# Substitutions in a minibinder against 2-hydroxy-3-oxopropionate reductase

The target is a bacterial 2-hydroxy-3-oxopropionate reductase.

Target sequence: MRQGGAGAGQHTKMCNQIAIATNMIGVCEAMAYAKRAGLDPFKVLESIAKGAAGSWSLSNLAPRMLSGDFAPGFYVKHFIKDMKIALEEAERMNLPLPGLALAKQLYEELAQAGEENSGTQALYKRYVKA

Starting binder: GRIDVDNLSDADVARIERIMRLARRLGAVSGQPQDPDLADKVESGEPLDADDREYMAGELRWILSRPGFDLEAYERRLEAAA

Predicted complex (target, then binder):
């Protein structure tokens, strides 16, 4: 579905990326919290995935991170590029996006740690010890 | 028809694209790509480039490896619901 006006499809993609970027922080932190608290993270996922915490990322990427599968579908390096574009466009509109800025910083640190070619669920690695 | 994820044919890609379009029309969130650009290309029929195909292959590796998942049965269920 495309909006009207030139560039509207790109703005819609940016909205998508903004939403999933901050959502991924929550997903990773919830799973890491469950593990540190001594819970079975798969049981936690089963309990919360169909409720208000539910999201595509919780249902589709949390199982991958908990299984140790960090292979890309969508690459960390490409996600950083999208977040950079979204922040630049938001700056032009005088719209602060502090959540996205934090997400981009966390993903940049992840890429610097050697994960630029991993799937975006590799953010979970930041919360678990090697 | 089995799909060789590491060597997707044009026919395999076309089959997956049809499945994705059908799932999208039915509102089935599972089977939709994380990248909205890929979803839009599949809907419009725009050719997929090498990066798009690599993304598709990665998602298929996960999906096809799930215990009990049967792509052909999934495809038939989507067709019946359409």

All structures and binding outcomes here are computed predictions, and none has been measured.

## D to W at position 35, Y to Q at 55, W to R at 62

This candidate is predicted to be deleterious. Neither it nor the starting binder settles reliably on the target, so contacts cannot explain the effect of these loop and helix 3 substitutions. The start remains the best design so far.

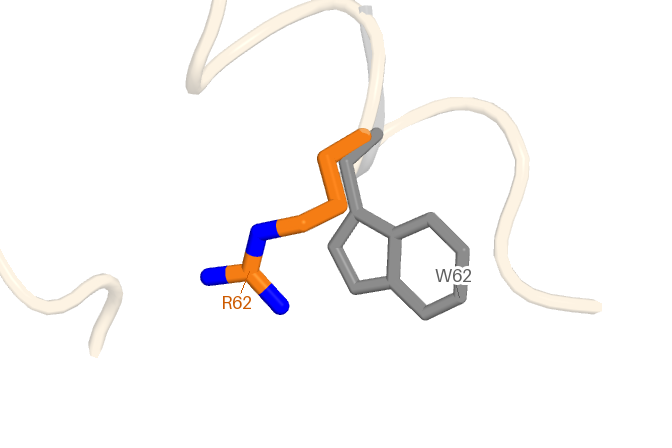
W to R at position 62, old binder overlaid on the new pose, with the old side chain gray, the new orange and no target residue (blue in other close-ups) in range. In every panel, a dashed line is a polar contact in that particular model; a bond that most other predictions lack is treated as absent in the text.

## D to N at position 37, Y to D at 55, G to A at 58

Together these are computed to be favorable, and all are carried forward. A defined pose appears, with N37 in helix 2 hydrogen bonding to target D82, which an aspartate might repel. In helix 3, D55 lies against target F74 and H78 and hydrogen bonds to the histidine, while A58 rests on target P72 and Y75.

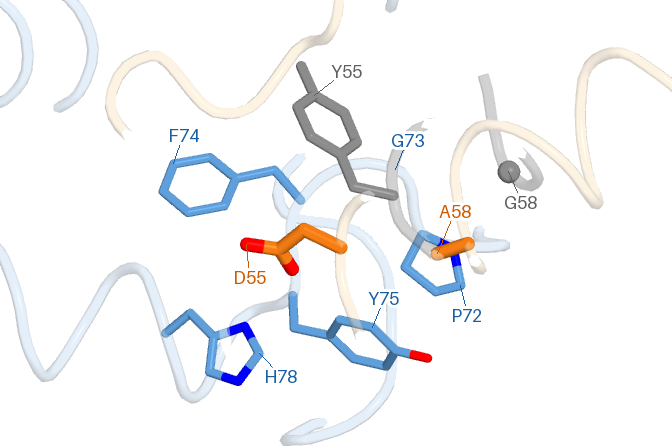
Y to D at position 55 and G to A at 58, with target P72, G73, F74, Y75 and H78.

## D to Q at position 35, P to Y at 36, E to R at 59

The combination is predicted to be very harmful and is discarded. Previously D35 touched target F74, E59 touched target G73, and P36, in helix 2, nestled against target N16, Q17, I20 and F74. The pose now becomes uncertain, perhaps because tyrosine crowds that spot.

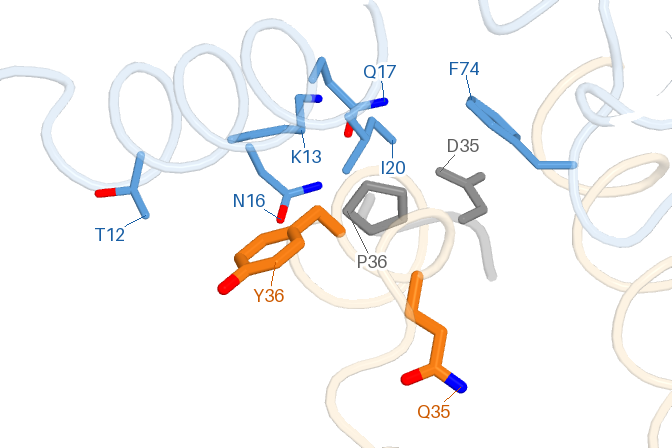
P to Y at position 36 and D to Q at 35, with target K13, N16, Q17, I20 and F74.

## P to S at position 36, D to E at 51, E to R at 59

These substitutions are computed to be strongly unfavorable, and no reliable pose survives. In the best design so far, D51 in helix 3 hydrogen bonds to target H78 and forms a salt bridge with target K81. Glutamate keeps the charge but may overreach, although losing proline's packing or reversing the charge at 59 could equally be responsible.

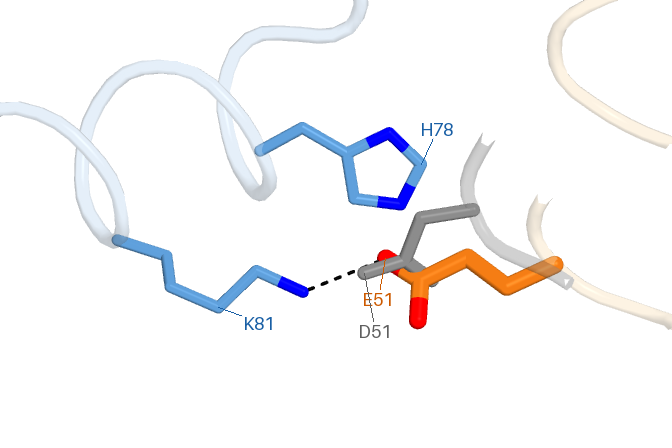
D to E at position 51, with target H78 and K81.

## N to D at position 37, D to L at 40, D to T at 51

This set is predicted to be highly deleterious, leaving the binder's placement unresolved. It turns the hydrogen-bond partner of target D82 into an acid, and removes the acids beside target K13 and K81. Poorer charge matching is a plausible cause.

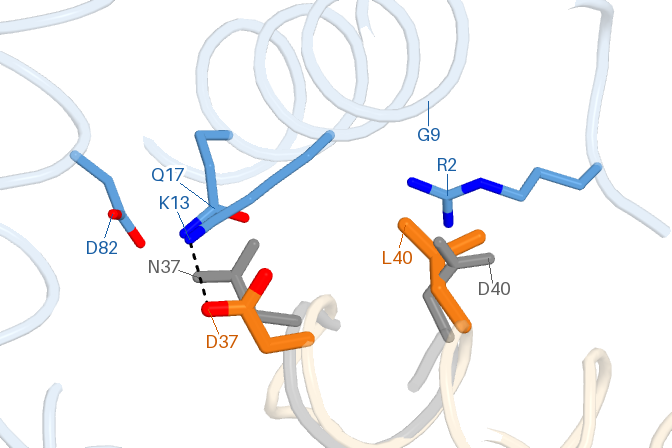
N to D at position 37 and D to L at 40, with target K13, Q17 and D82.

## Q to P at position 34, A to M at 58

The pair is predicted to be very harmful, with no dependable pose. Loop residue Q34 had lain against target W56, L61 and G73. Proline may distort that loop, or methionine may be too long for alanine's place against target P72 and Y75.

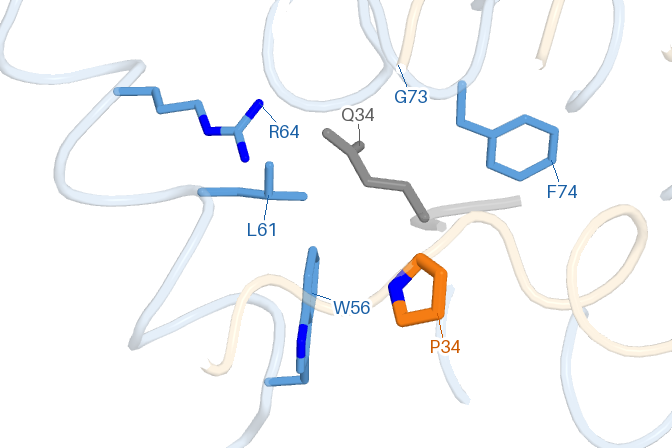
Q to P at position 34, overlaid on the earlier pose, with target W56, L61, R64, G73 and F74.

## P to L at position 36, D to T at 51, D to A at 55

This candidate is computed to be unfavorable and is set aside. Both aspartates that hydrogen bonded to target H78 are gone, and the pose is again uncertain. Their loss may matter, but cannot be separated from the proline's replacement.

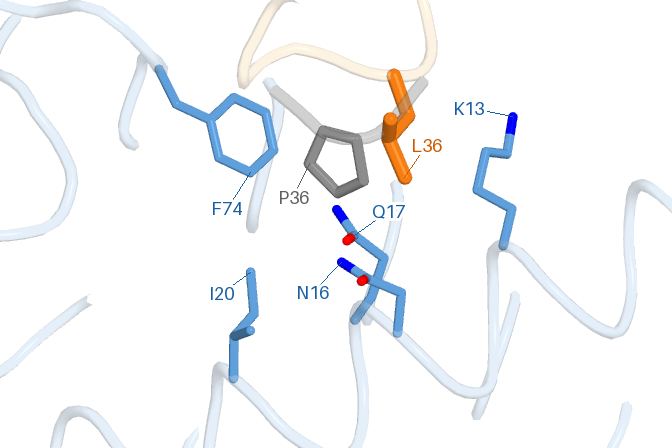
P to L at position 36, with target K13, N16, Q17, I20 and F74.

## L to A at position 22, S to Y at 30, Q to F at 34

These are predicted to be beneficial, giving a new best design so far with a shifted pose. Loop residue S30 had no lasting contact, whereas Y30 lies along target G54, S55 and W56 and hydrogen bonds to the G54 backbone and, through its own backbone, to target N60. That added contact may outweigh the loss at 34, where phenylalanine only grazes target W56. Position 22, in helix 1, stays out of contact.

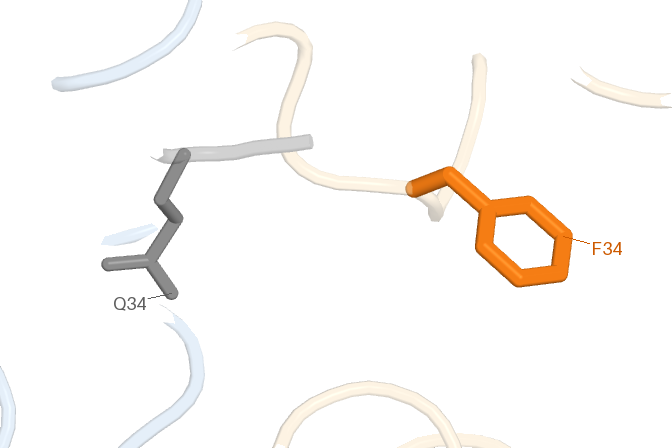
Q to F at position 34, old binder overlaid on the new pose, with no target residue in range.

## P to V at position 36, K to Y at 41, D to N at 55

The result is predicted to be neutral, and the substitutions are not kept. In helix 2, Y41 replaces a like-charge encounter with target K13 by packing against it. Possibly offsetting this, V36 loses proline's contact with target W56, and N55 loses target H78 while retaining the hydrogen bond to the target Y75 backbone.

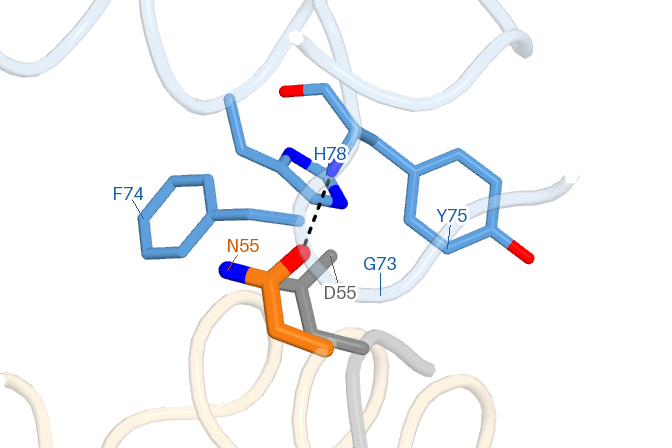
D to N at position 55, with target G73, F74, Y75 and H78.

## Y to D at position 30, N to Y at 37

This pair is predicted to be harmful and is dropped. D30 keeps none of tyrosine's contacts around target W56. Y37 packs against target Q17 and F74 but lacks asparagine's hydrogen bond to Q17, so either loss could contribute.

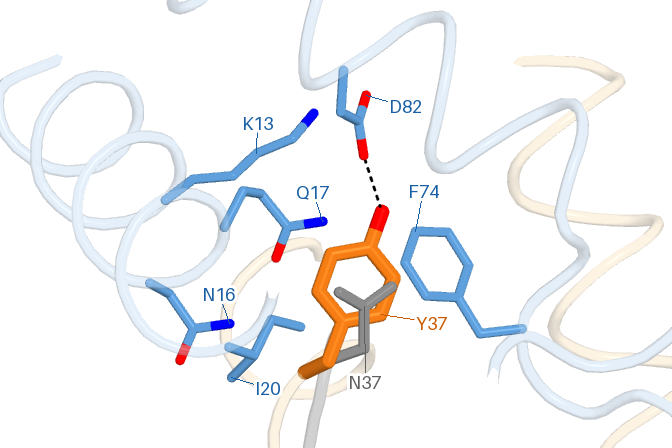
N to Y at position 37, with target K13, N16, Q17, I20, F74 and D82.

## V to P at position 29, F to Q at 34

These loop substitutions are computed to be strongly favorable, and both are retained. The pose shifts, and where F34 only brushed target W56, Q34 packs against target L61, G73 and F74. It also hydrogen bonds to the G73 and F74 backbone and to target T120 and Q121, which a phenyl ring cannot do. Binder Q32 now lies against target W56.

P29 loses valine's slight contact with target W56 but may stiffen the loop. Earlier glutamine-bearing designs lacked this hydrogen-bond network, so the gain may depend on the surrounding loop too.

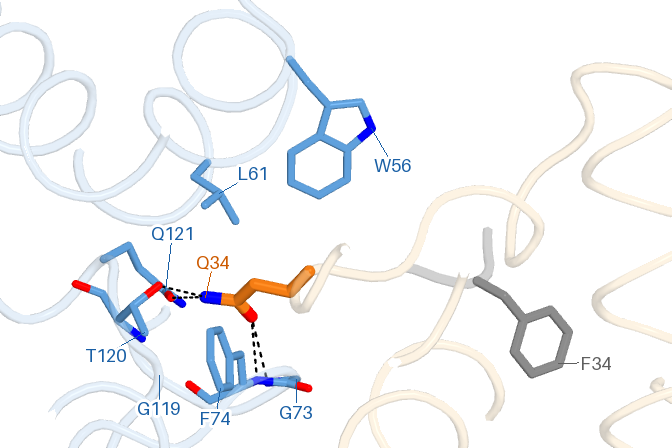
F to Q at position 34, old binder overlaid on the new pose, with target W56, L61, G73, F74, T120 and Q121.

## G to L at position 31, E to D at 72

The candidate is predicted to be highly deleterious and is rejected. Neither position, in the loop and helix 4 respectively, holds a contact before or after. Yet Q32 leaves target W56, and Q34 loses target L61 and its bond to the G73 backbone, suggesting that the loop relies on glycine's flexibility.

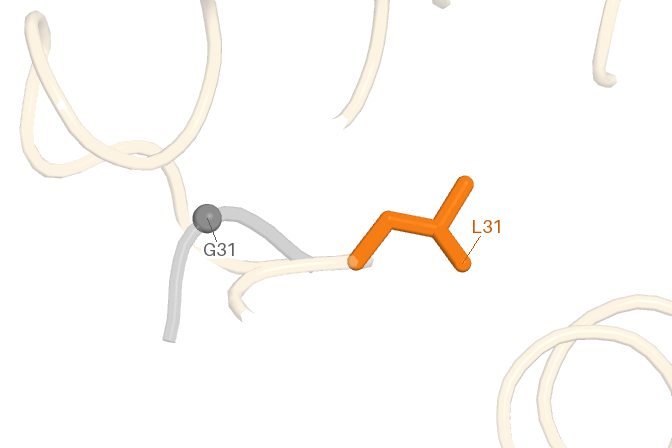
G to L at position 31, old binder overlaid on the new pose, with no target residue in range.

## A to L at position 22, I to A at 63, E to D at 72

This trio is computed to be very unfavorable, and the pose becomes unreliable. None of these helical positions had a stable target contact, so the interface offers no direct explanation. The binder's internal packing may be disturbed.

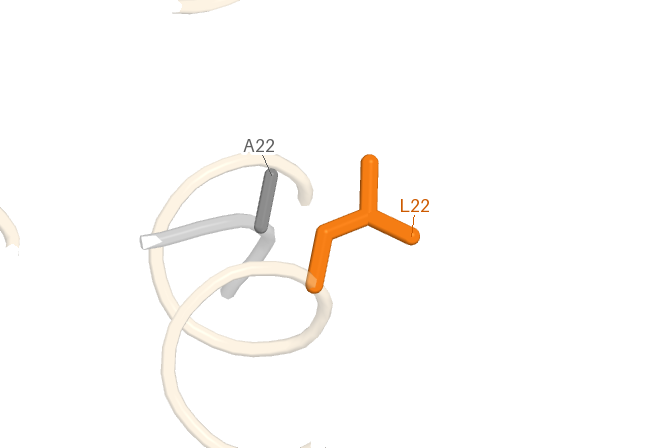
A to L at position 22, with no target residue in range.

## A to L at position 22, G to L at 31

These substitutions are predicted to be harmful and are not adopted. Neither leucine engages the target, but Q34 loses its hydrogen bonds to target G73, F74 and T120, again suggesting an indirect effect on the loop.

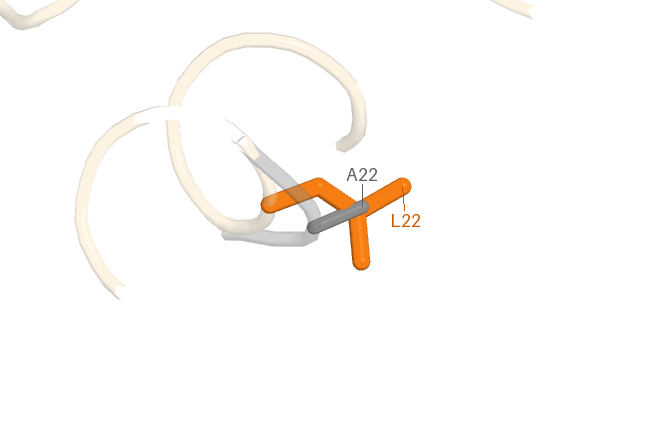
A to L at position 22, with no target residue in range.

## R to P at position 2, A to L at 22, I to A at 63

The set is predicted to be strongly deleterious and is discarded. All three positions, including 2 in the N-terminal loop, remain out of contact. The pose nevertheless shifts, and Q34 loses target L61 and its bonds to the G73 and F74 backbone, even with G31 intact.

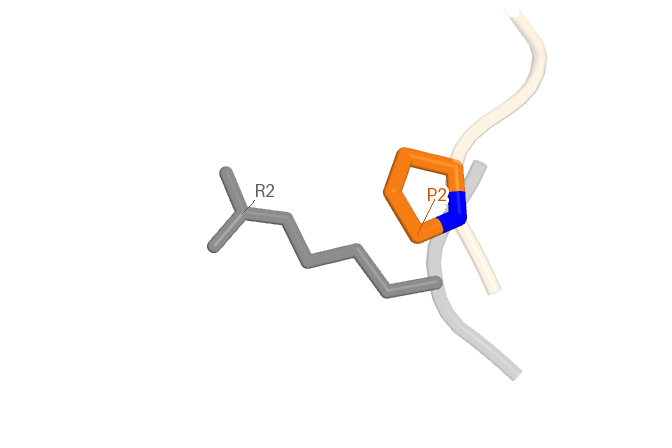
R to P at position 2, with no target residue in range.

## Q to Y at position 32, Q to L at 34

This candidate is computed to be unfavorable, so both glutamines stay. Q32 had packed and hydrogen bonded with target W56, while Q34 held its polar network. In a shifted pose, both replacements merely skim W56, suggesting that hydrophobic bulk substitutes poorly for these amides.

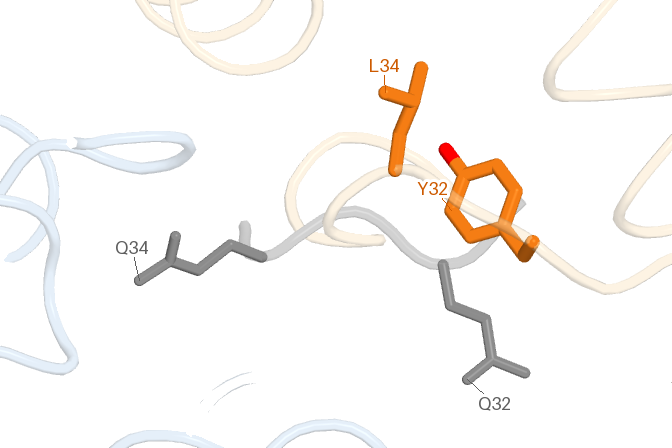
Q to L at position 34 and Q to Y at 32, old binder overlaid on the new pose, with no target residue in range.

## G to L at position 31, I to A at 63, E to D at 72

These are predicted to be deleterious and are not kept. None contacts the target, yet Q32 loses target W56 and Q34 loses its bonds to the target G73 and F74 backbone. The predicted penalty is smaller than for the same candidate without A63, which the contacts do not explain.

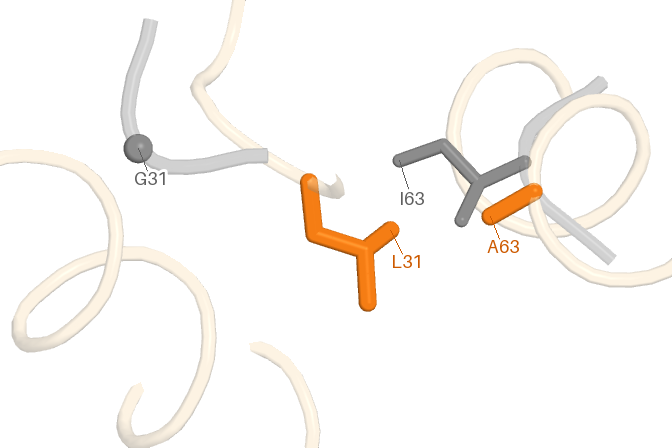
G to L at position 31 and I to A at 63, old binder overlaid on the new pose, with no target residue in range.

## What the target wants from a binder

The best design overall carries A22, P29, Y30, N37, D55 and A58, with glutamine restored at 34. It has a well-defined modelled interface and is predicted to bind far better than the start.

Final binder: GRIDVDNLSDADVARIERIMRAARRLGAPYGQPQDPNLADKVESGEPLDADDREDMAAELRWILSRPGFDLEAYERRLEAAA

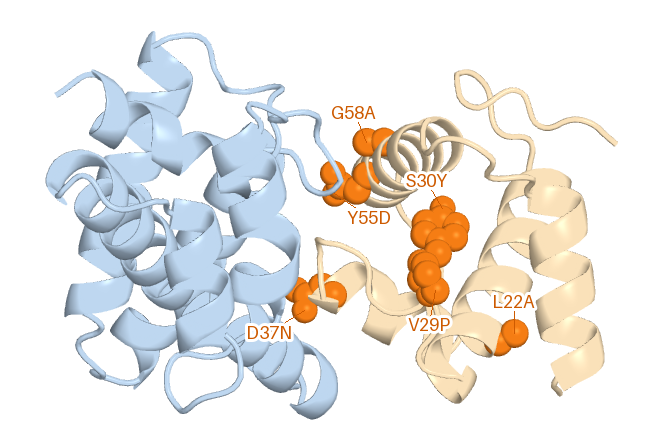
The final complex, target pale blue and binder pale orange, with side chains that differ from the start as orange spheres.

The predictions favor a binder loop with two amides: Q32 against target W56, and Q34 hydrogen bonding to target G73, F74, T120 and Q121. In helix 2, they favor compact P36 against target N16 and I20, and polar N37 and D40 bonding to target N16. Nearby, binder E46 forms a salt bridge with target K13.

In helix 3, they favor acids at 51, 54 and 55 around target K77, H78 and K81, although asparagine at 55 appears in a neutral candidate. Small A58 fits against target P72 and Y75, and W62 reaches target R64 and D69.

The predictions discourage stripping that acidic patch, placing bulk at 58, or replacing both loop glutamines with hydrophobic residues. Even positions without target contacts call for care, since every candidate introducing L22, L31 or A63 is predicted to be harmful. Because substitutions always come in groups, each individual preference remains an inference.